# A nanobody against an archaeal macroglobulin domain

The nanobody covers a face of β-strands and their adjoining loops on a macroglobulin domain-containing protein from a Methanosarcinales archaeon. This surface combines a stretch of serines and threonines, a hydrophobic patch of valine and isoleucines, and several charged side chains near an exposed phenylalanine.

Target sequence: MREYDAGETAYIEIETRDKYDDLVDPSSVTIDIFDTNGNKVSTGSAARKGTGNYFYTYTIPATAVSASTYTAKATVINSSDFVTIKRARFKVRR

Starting nanobody: QVQLQESGGGLVQAGGSLRLSCVASGRSINNDAMVWFRQAPGKERKFVAAIKDEIITYAESVKGRFTISRDNAKNTVHLQMNSLKPEDTAVYYCHSVDYRLEEFYWGKGTQVTVSS

Numbering runs sequentially along each chain and follows no antibody scheme. The binder's CDR2 lies over target S28, T30 and D32, its CDR3 reaches target F34, K73, V83 and I85, and its framework meets the target loop around S79 and D81. All structures and binding outcomes here are computed predictions, and none has been measured. Each mutant is compared with its parent, the best design up to that point.

## 1. Y99W/E102D

Y99W/E102D is predicted to bind far worse than the starting design. In the parent's CDR3, Y99 rests against target D32 and F34 and hydrogen-bonds to target K40, while E102 forms salt bridges with target K73 and R87. The mutant cannot be placed reliably on the target. Tryptophan lacks the hydroxyl and aspartate has a shorter reach, so either change could be responsible.

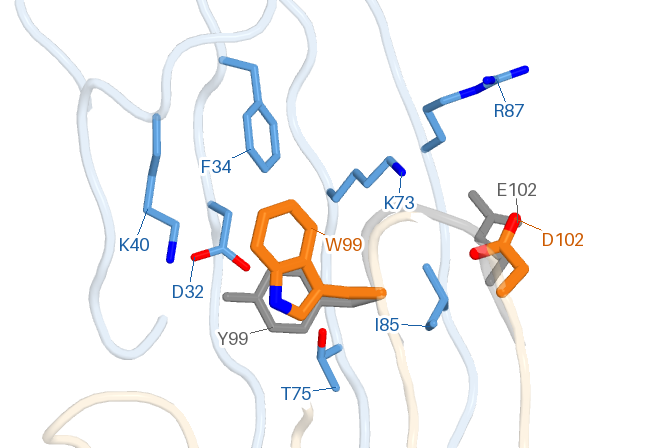
Y99W/E102D near target D32, F34, K40, K73 and R87, with old side chains gray, new ones orange and target residues blue. Each close-up shows one of several predicted models, with close polar atoms joined by dashes; the description keeps to bonds found in a majority of the models.

## 2. K52R

With K52R, predicted affinity falls sharply. The binder's K52, in CDR2, hydrogen-bonds to target T30 and pairs with target D32. Arginine keeps the salt bridge but hydrogen-bonds to target T75 instead, and binder I55 loses touch with target T30. The charge is unchanged, so the larger guanidinium group may simply fit this spot poorly.

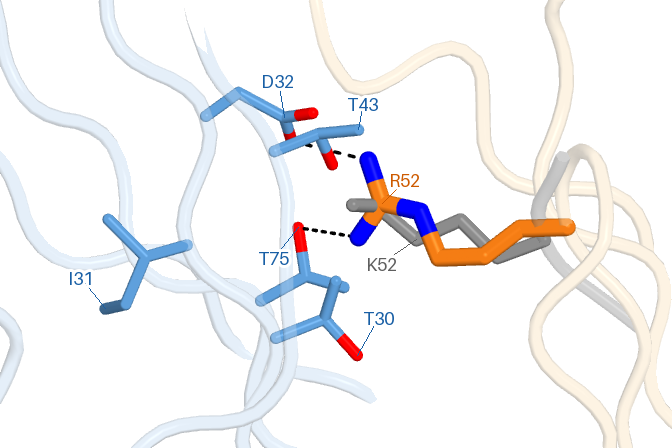
K52R beside target T30, D32 and T75.

## 3. R100N

R100N is expected to reduce affinity greatly. In CDR3, the parent's R100 lies against target F34 and hydrogen-bonds to the backbone of target G38, while its own backbone bonds to target K73. No dependable binding mode emerges for the mutant. Asparagine is probably too short to both cover the phenyl ring and reach the glycine.

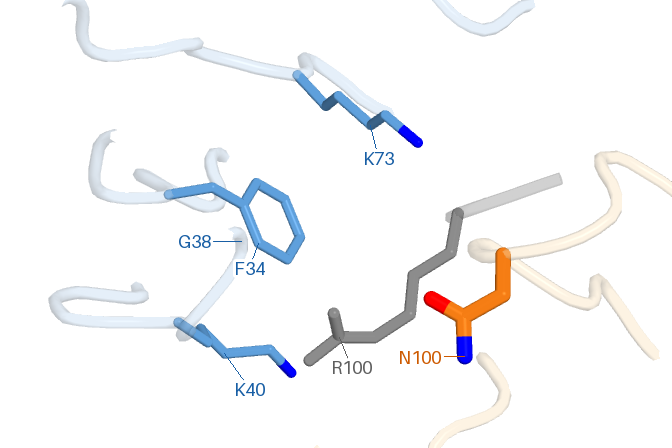
R100N with target F34, G38, K40 and K73.

## 4. M34T/E102G

Predicted binding is much weaker for M34T/E102G, and its position on the target is uncertain. Binder M34, in CDR1, has no steady contact with the target, though it may support the nanobody's fold. Glycine at binder position 102 removes the carboxylate that pairs with target K73 and R87 and could loosen CDR3. That is a plausible cause, but the two changes cannot be separated.

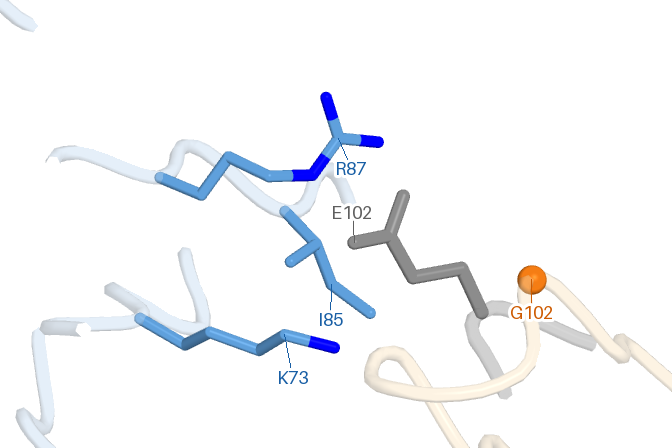
E102G, overlaid on the parent's pose, near target K73, I85 and R87.

## 5. V97P/Y99F

V97P/Y99F brings a large drop in predicted affinity, with no well-defined complex. The parent's V97 touches target V83, and a proline there removes a backbone NH and may distort CDR3. Phenylalanine at binder position 99 keeps the ring but lacks the hydroxyl for bonding to target K40. Either change, or both, could account for the drop.

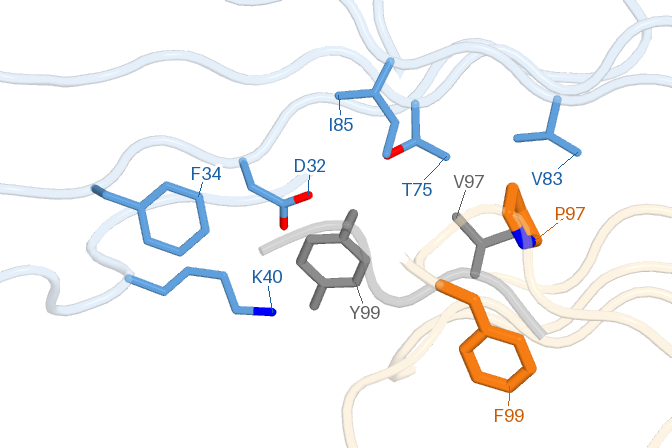
V97P/Y99F, superimposed on the parent's pose, with target D32, F34, K40 and V83.

## 6. T57G

T57G is predicted to bind much worse. The binder's T57, in CDR2, sits against target S28, and the mutant has no trustworthy placement. Glycine removes that side-chain contact and makes the backbone more flexible, so the penalty may reflect the shape of CDR2 as well as the lost packing.

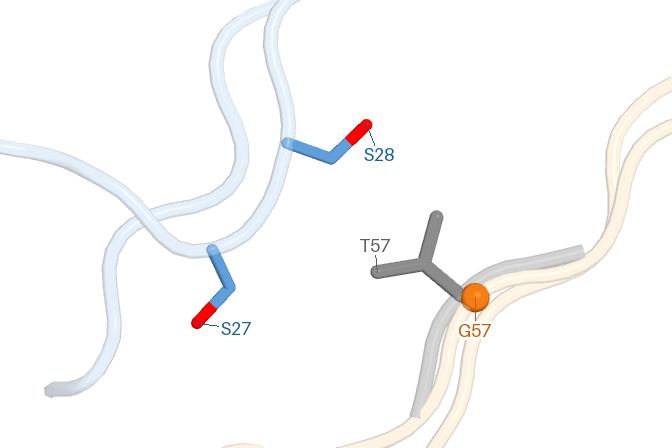
T57G, laid onto the parent's pose, beside target S27 and S28.

## 7. D98Y

Predicted affinity falls with D98Y. Neither the aspartate nor the tyrosine at this CDR3 position makes a persistent contact with the target, so the contacts do not explain the result. An indirect effect on the loop's conformation is possible.

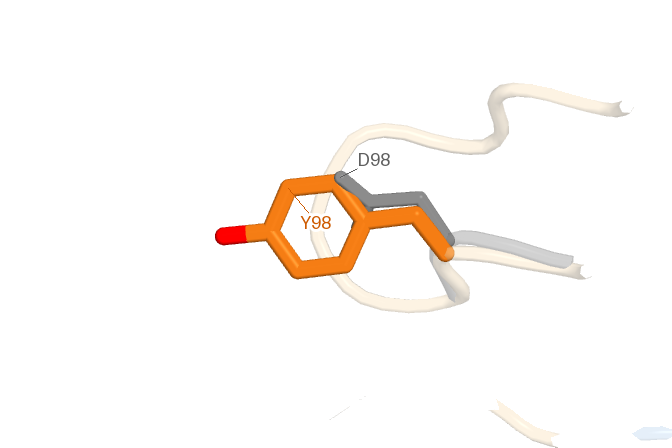
D98Y, with no target residue close enough to be drawn.

## 8. K52V/I55S

For K52V/I55S, predicted binding is far weaker, and the arrangement of the complex is unresolved. Valine cannot make the polar bonds that binder K52 forms with target T30 and D32. Serine offers little of the nonpolar surface that binder I55 lays over target T30 and G44. Both CDR2 changes may contribute.

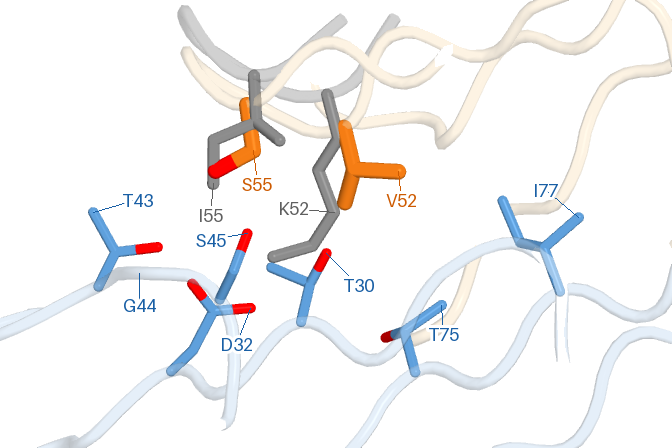
K52V/I55S among target T30, D32, T43 and G44.

## 9. A50I/I55N

A50I/I55N is expected to reduce affinity. In CDR2, isoleucine at position 50 turns a glancing approach to target I77 into real packing, but N55 only grazes target T43, G44 and S45, whereas I55 rests on target T30 and G44. Binder V35 also loses its contact with target I77, and binder F47 its packing against target S79. The added bulk may displace neighbours, although the polar residue at position 55 could equally be at fault.

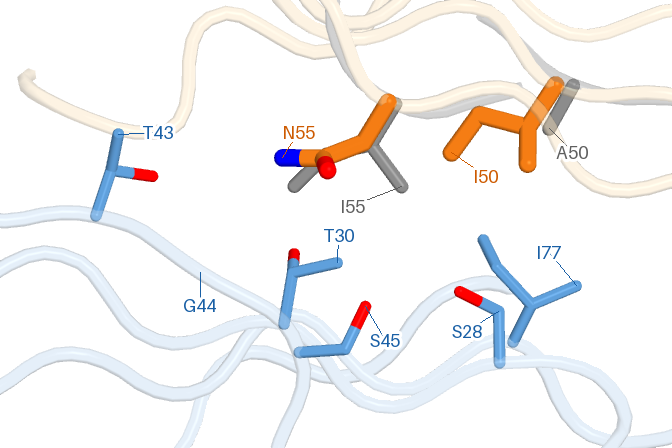
A50I/I55N with target T30, T43, G44, S45 and I77.

## 10. K52I

K52I lowers predicted affinity steeply and leaves no reliable model of the complex. Isoleucine can replace neither the lysine's hydrogen bond to target T30 nor its salt bridge to target D32. This single change suggests that a branched, nonpolar side chain is a poor neighbour for that carboxylate.

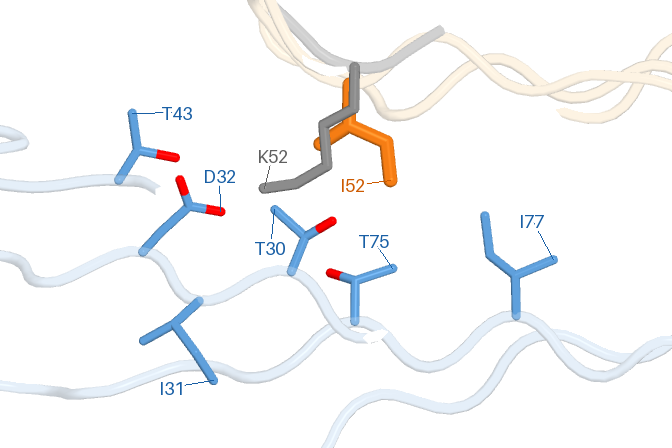
K52I near target T30, D32, T75 and I77.

## 11. D98W

The D98W mutant is predicted to bind far worse. The parent's aspartate has no lasting target contact, and the tryptophan only brushes target I85. Next door, binder Y99 loses its backbone hydrogen bond to target K73. Together with D98Y, this suggests that a bulky aromatic in place of the aspartate disturbs how CDR3 is presented.

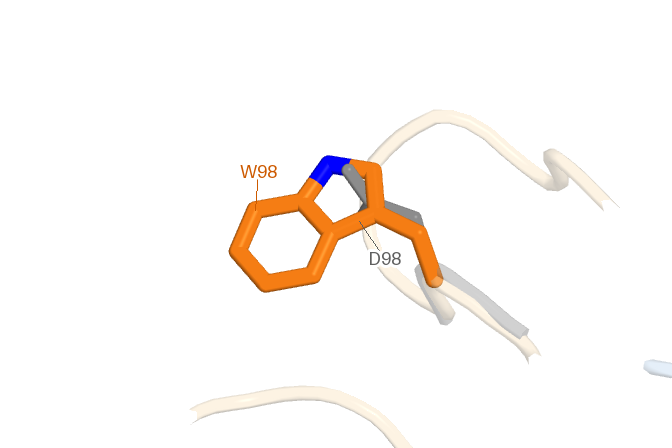
D98W, with no target residue within drawing distance.

## 12. K52H

K52H is expected to enhance affinity, and this mutant becomes the parent. Histidine stays against target T30, though without the lysine's hydrogen bond to it, and replaces the salt bridge to target D32 with a hydrogen bond. Given the results for arginine and isoleucine, the site seems to prefer a compact polar side chain to a long charged or purely hydrophobic one. Binder I55 loses contact with target T30 here too, so that loss alone is unlikely to explain the K52R result.

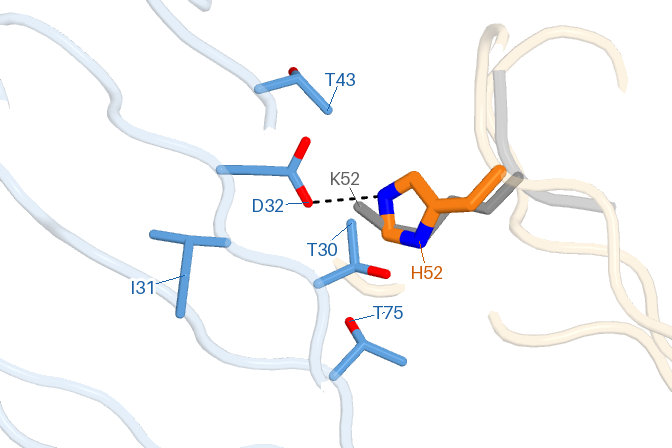
K52H beside target T30, D32, T43 and T75.

## 13. Y99W/F104L

Added to the H52 parent, Y99W/F104L makes predicted binding much weaker, with no settled orientation on the target. Tryptophan again removes the binder hydroxyl that bonds to target K40. Leucine is hydrophobic but lacks the broad ring that binder F104 spreads over target V83 and I85. Both mutants containing Y99W fare badly, yet neither isolates it.

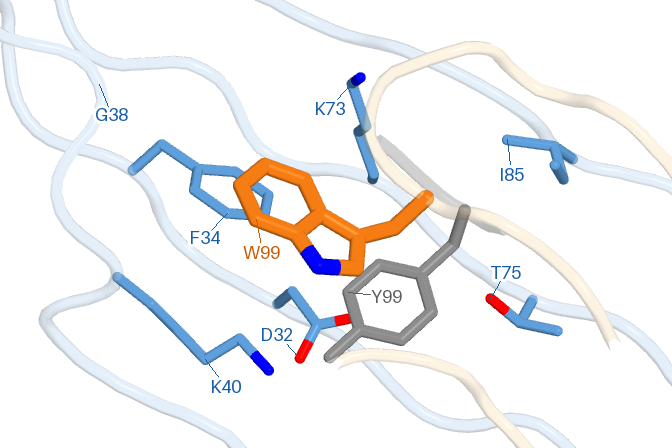
Y99W with target D32, F34, K40 and K73.

## 14. F104E

Predicted affinity falls a long way with F104E, and the mutant's binding geometry is uncertain. In the parent, this CDR3 phenylalanine covers target V83 and I85. A glutamate would have to shed water to lie on those nonpolar side chains, which likely explains the loss.

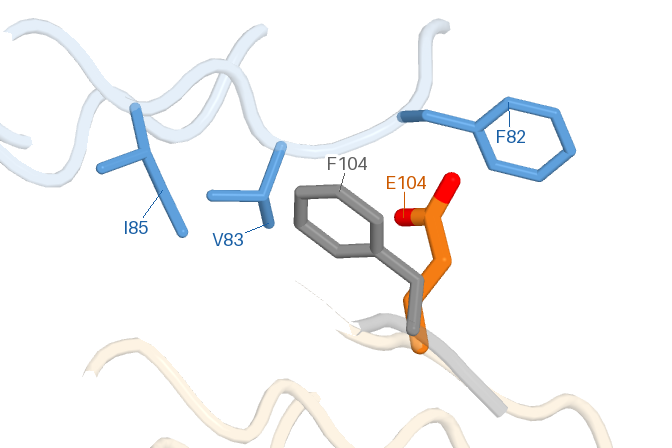
F104E near target F82, V83 and I85.

## 15. T57H/H95Y

T57H/H95Y is predicted to bind better, and both changes join H52 in the new parent. In CDR2, H57 keeps the threonine's contact with target S28. At the base of CDR3, Y95 settles against target V83, which H95 only skims, while binder V97 gives up its contact there. An unfavourable approach between binder R100 and target K40, both positive, also disappears. The tyrosine may cover the hydrophobic patch better, but neither change is tested alone.

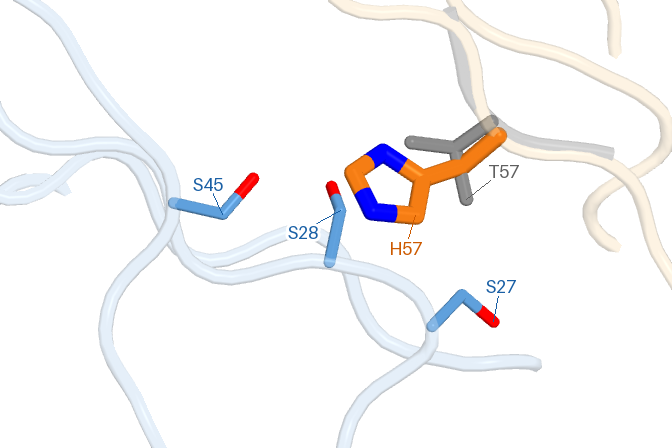
T57H beside target S27, S28 and S45.

## 16. D53E/Y99R

D53E/Y99R is expected to reduce affinity substantially, so the parent stands. Like the aspartate, binder E53 pairs with target K40 and lies near the like-charged target D32, and it adds a contact with target T43. Binder R99 gains a salt bridge to target D32 and touches target T75 and I85. However, it leaves target F34 and puts a positive charge by target K40, where tyrosine makes a hydrogen bond.

Elsewhere, CDR2 gains contacts with target S28 and T30, while binder R45 loses its backbone hydrogen bond to target D81. Repulsion and lost aromatic packing may outweigh the gains, though D53E could share the blame.

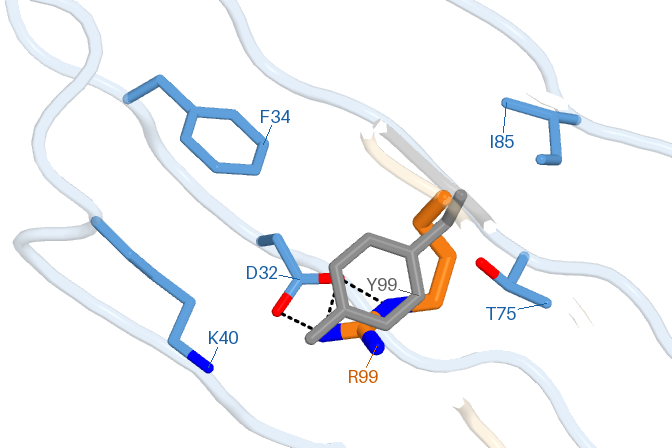
Y99R among target D32, F34, K40, T75 and I85.

## What this target wants from a binder

The best design carries K52H/T57H/H95Y. Its interface is modelled with confidence, and it is predicted to bind far better than the starting nanobody.

Final sequence: QVQLQESGGGLVQAGGSLRLSCVASGRSINNDAMVWFRQAPGKERKFVAAIHDEIIHYAESVKGRFTISRDNAKNTVHLQMNSLKPEDTAVYYCYSVDYRLEEFYWGKGTQVTVSS

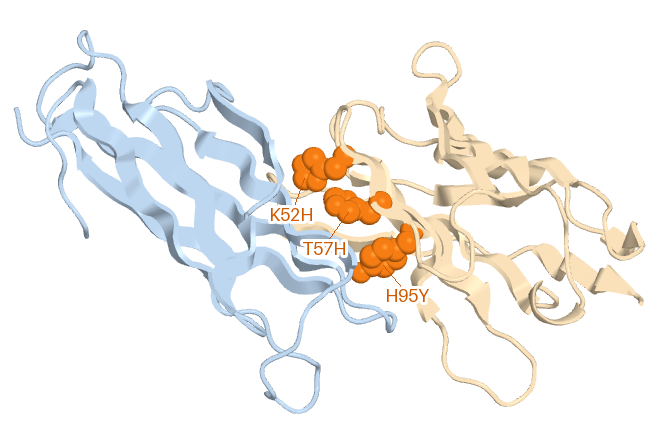
The final complex, with the target pale blue, the binder pale orange and the side chains that differ from the start as orange spheres.

The predictions favor aromatic cover for the hydrophobic patch, with binder Y95 on target V83 and binder F104 across target V83 and I85. Binder V35 and F47 meet target I77, and framework residues F37, R45 and W106 surround target D81, although none of those five binder positions is varied.

On the polar stretch, they favor a compact hydrogen-bonding residue at binder position 52, with histidine the best of those tried against target T30 and D32. Binder position 57 appears to need a side chain that reaches target S28, as threonine and histidine do. Binder I55 is worth keeping, though its polar replacements are tested only alongside other changes.

Around target F34, the preferred arrangement is the original one. Binder Y99 supplies a ring and a hydroxyl, R100 a long reach to target G38, and E102 a carboxylate for target K73 and R87, while binder D53 pairs with target K40. Of these, only R100 is tested on its own.

The predictions argue against arginine or branched hydrophobic residues at binder position 52, glycine at 57, bulky aromatics at 98, a short side chain such as asparagine at 100, and a negative charge at 104.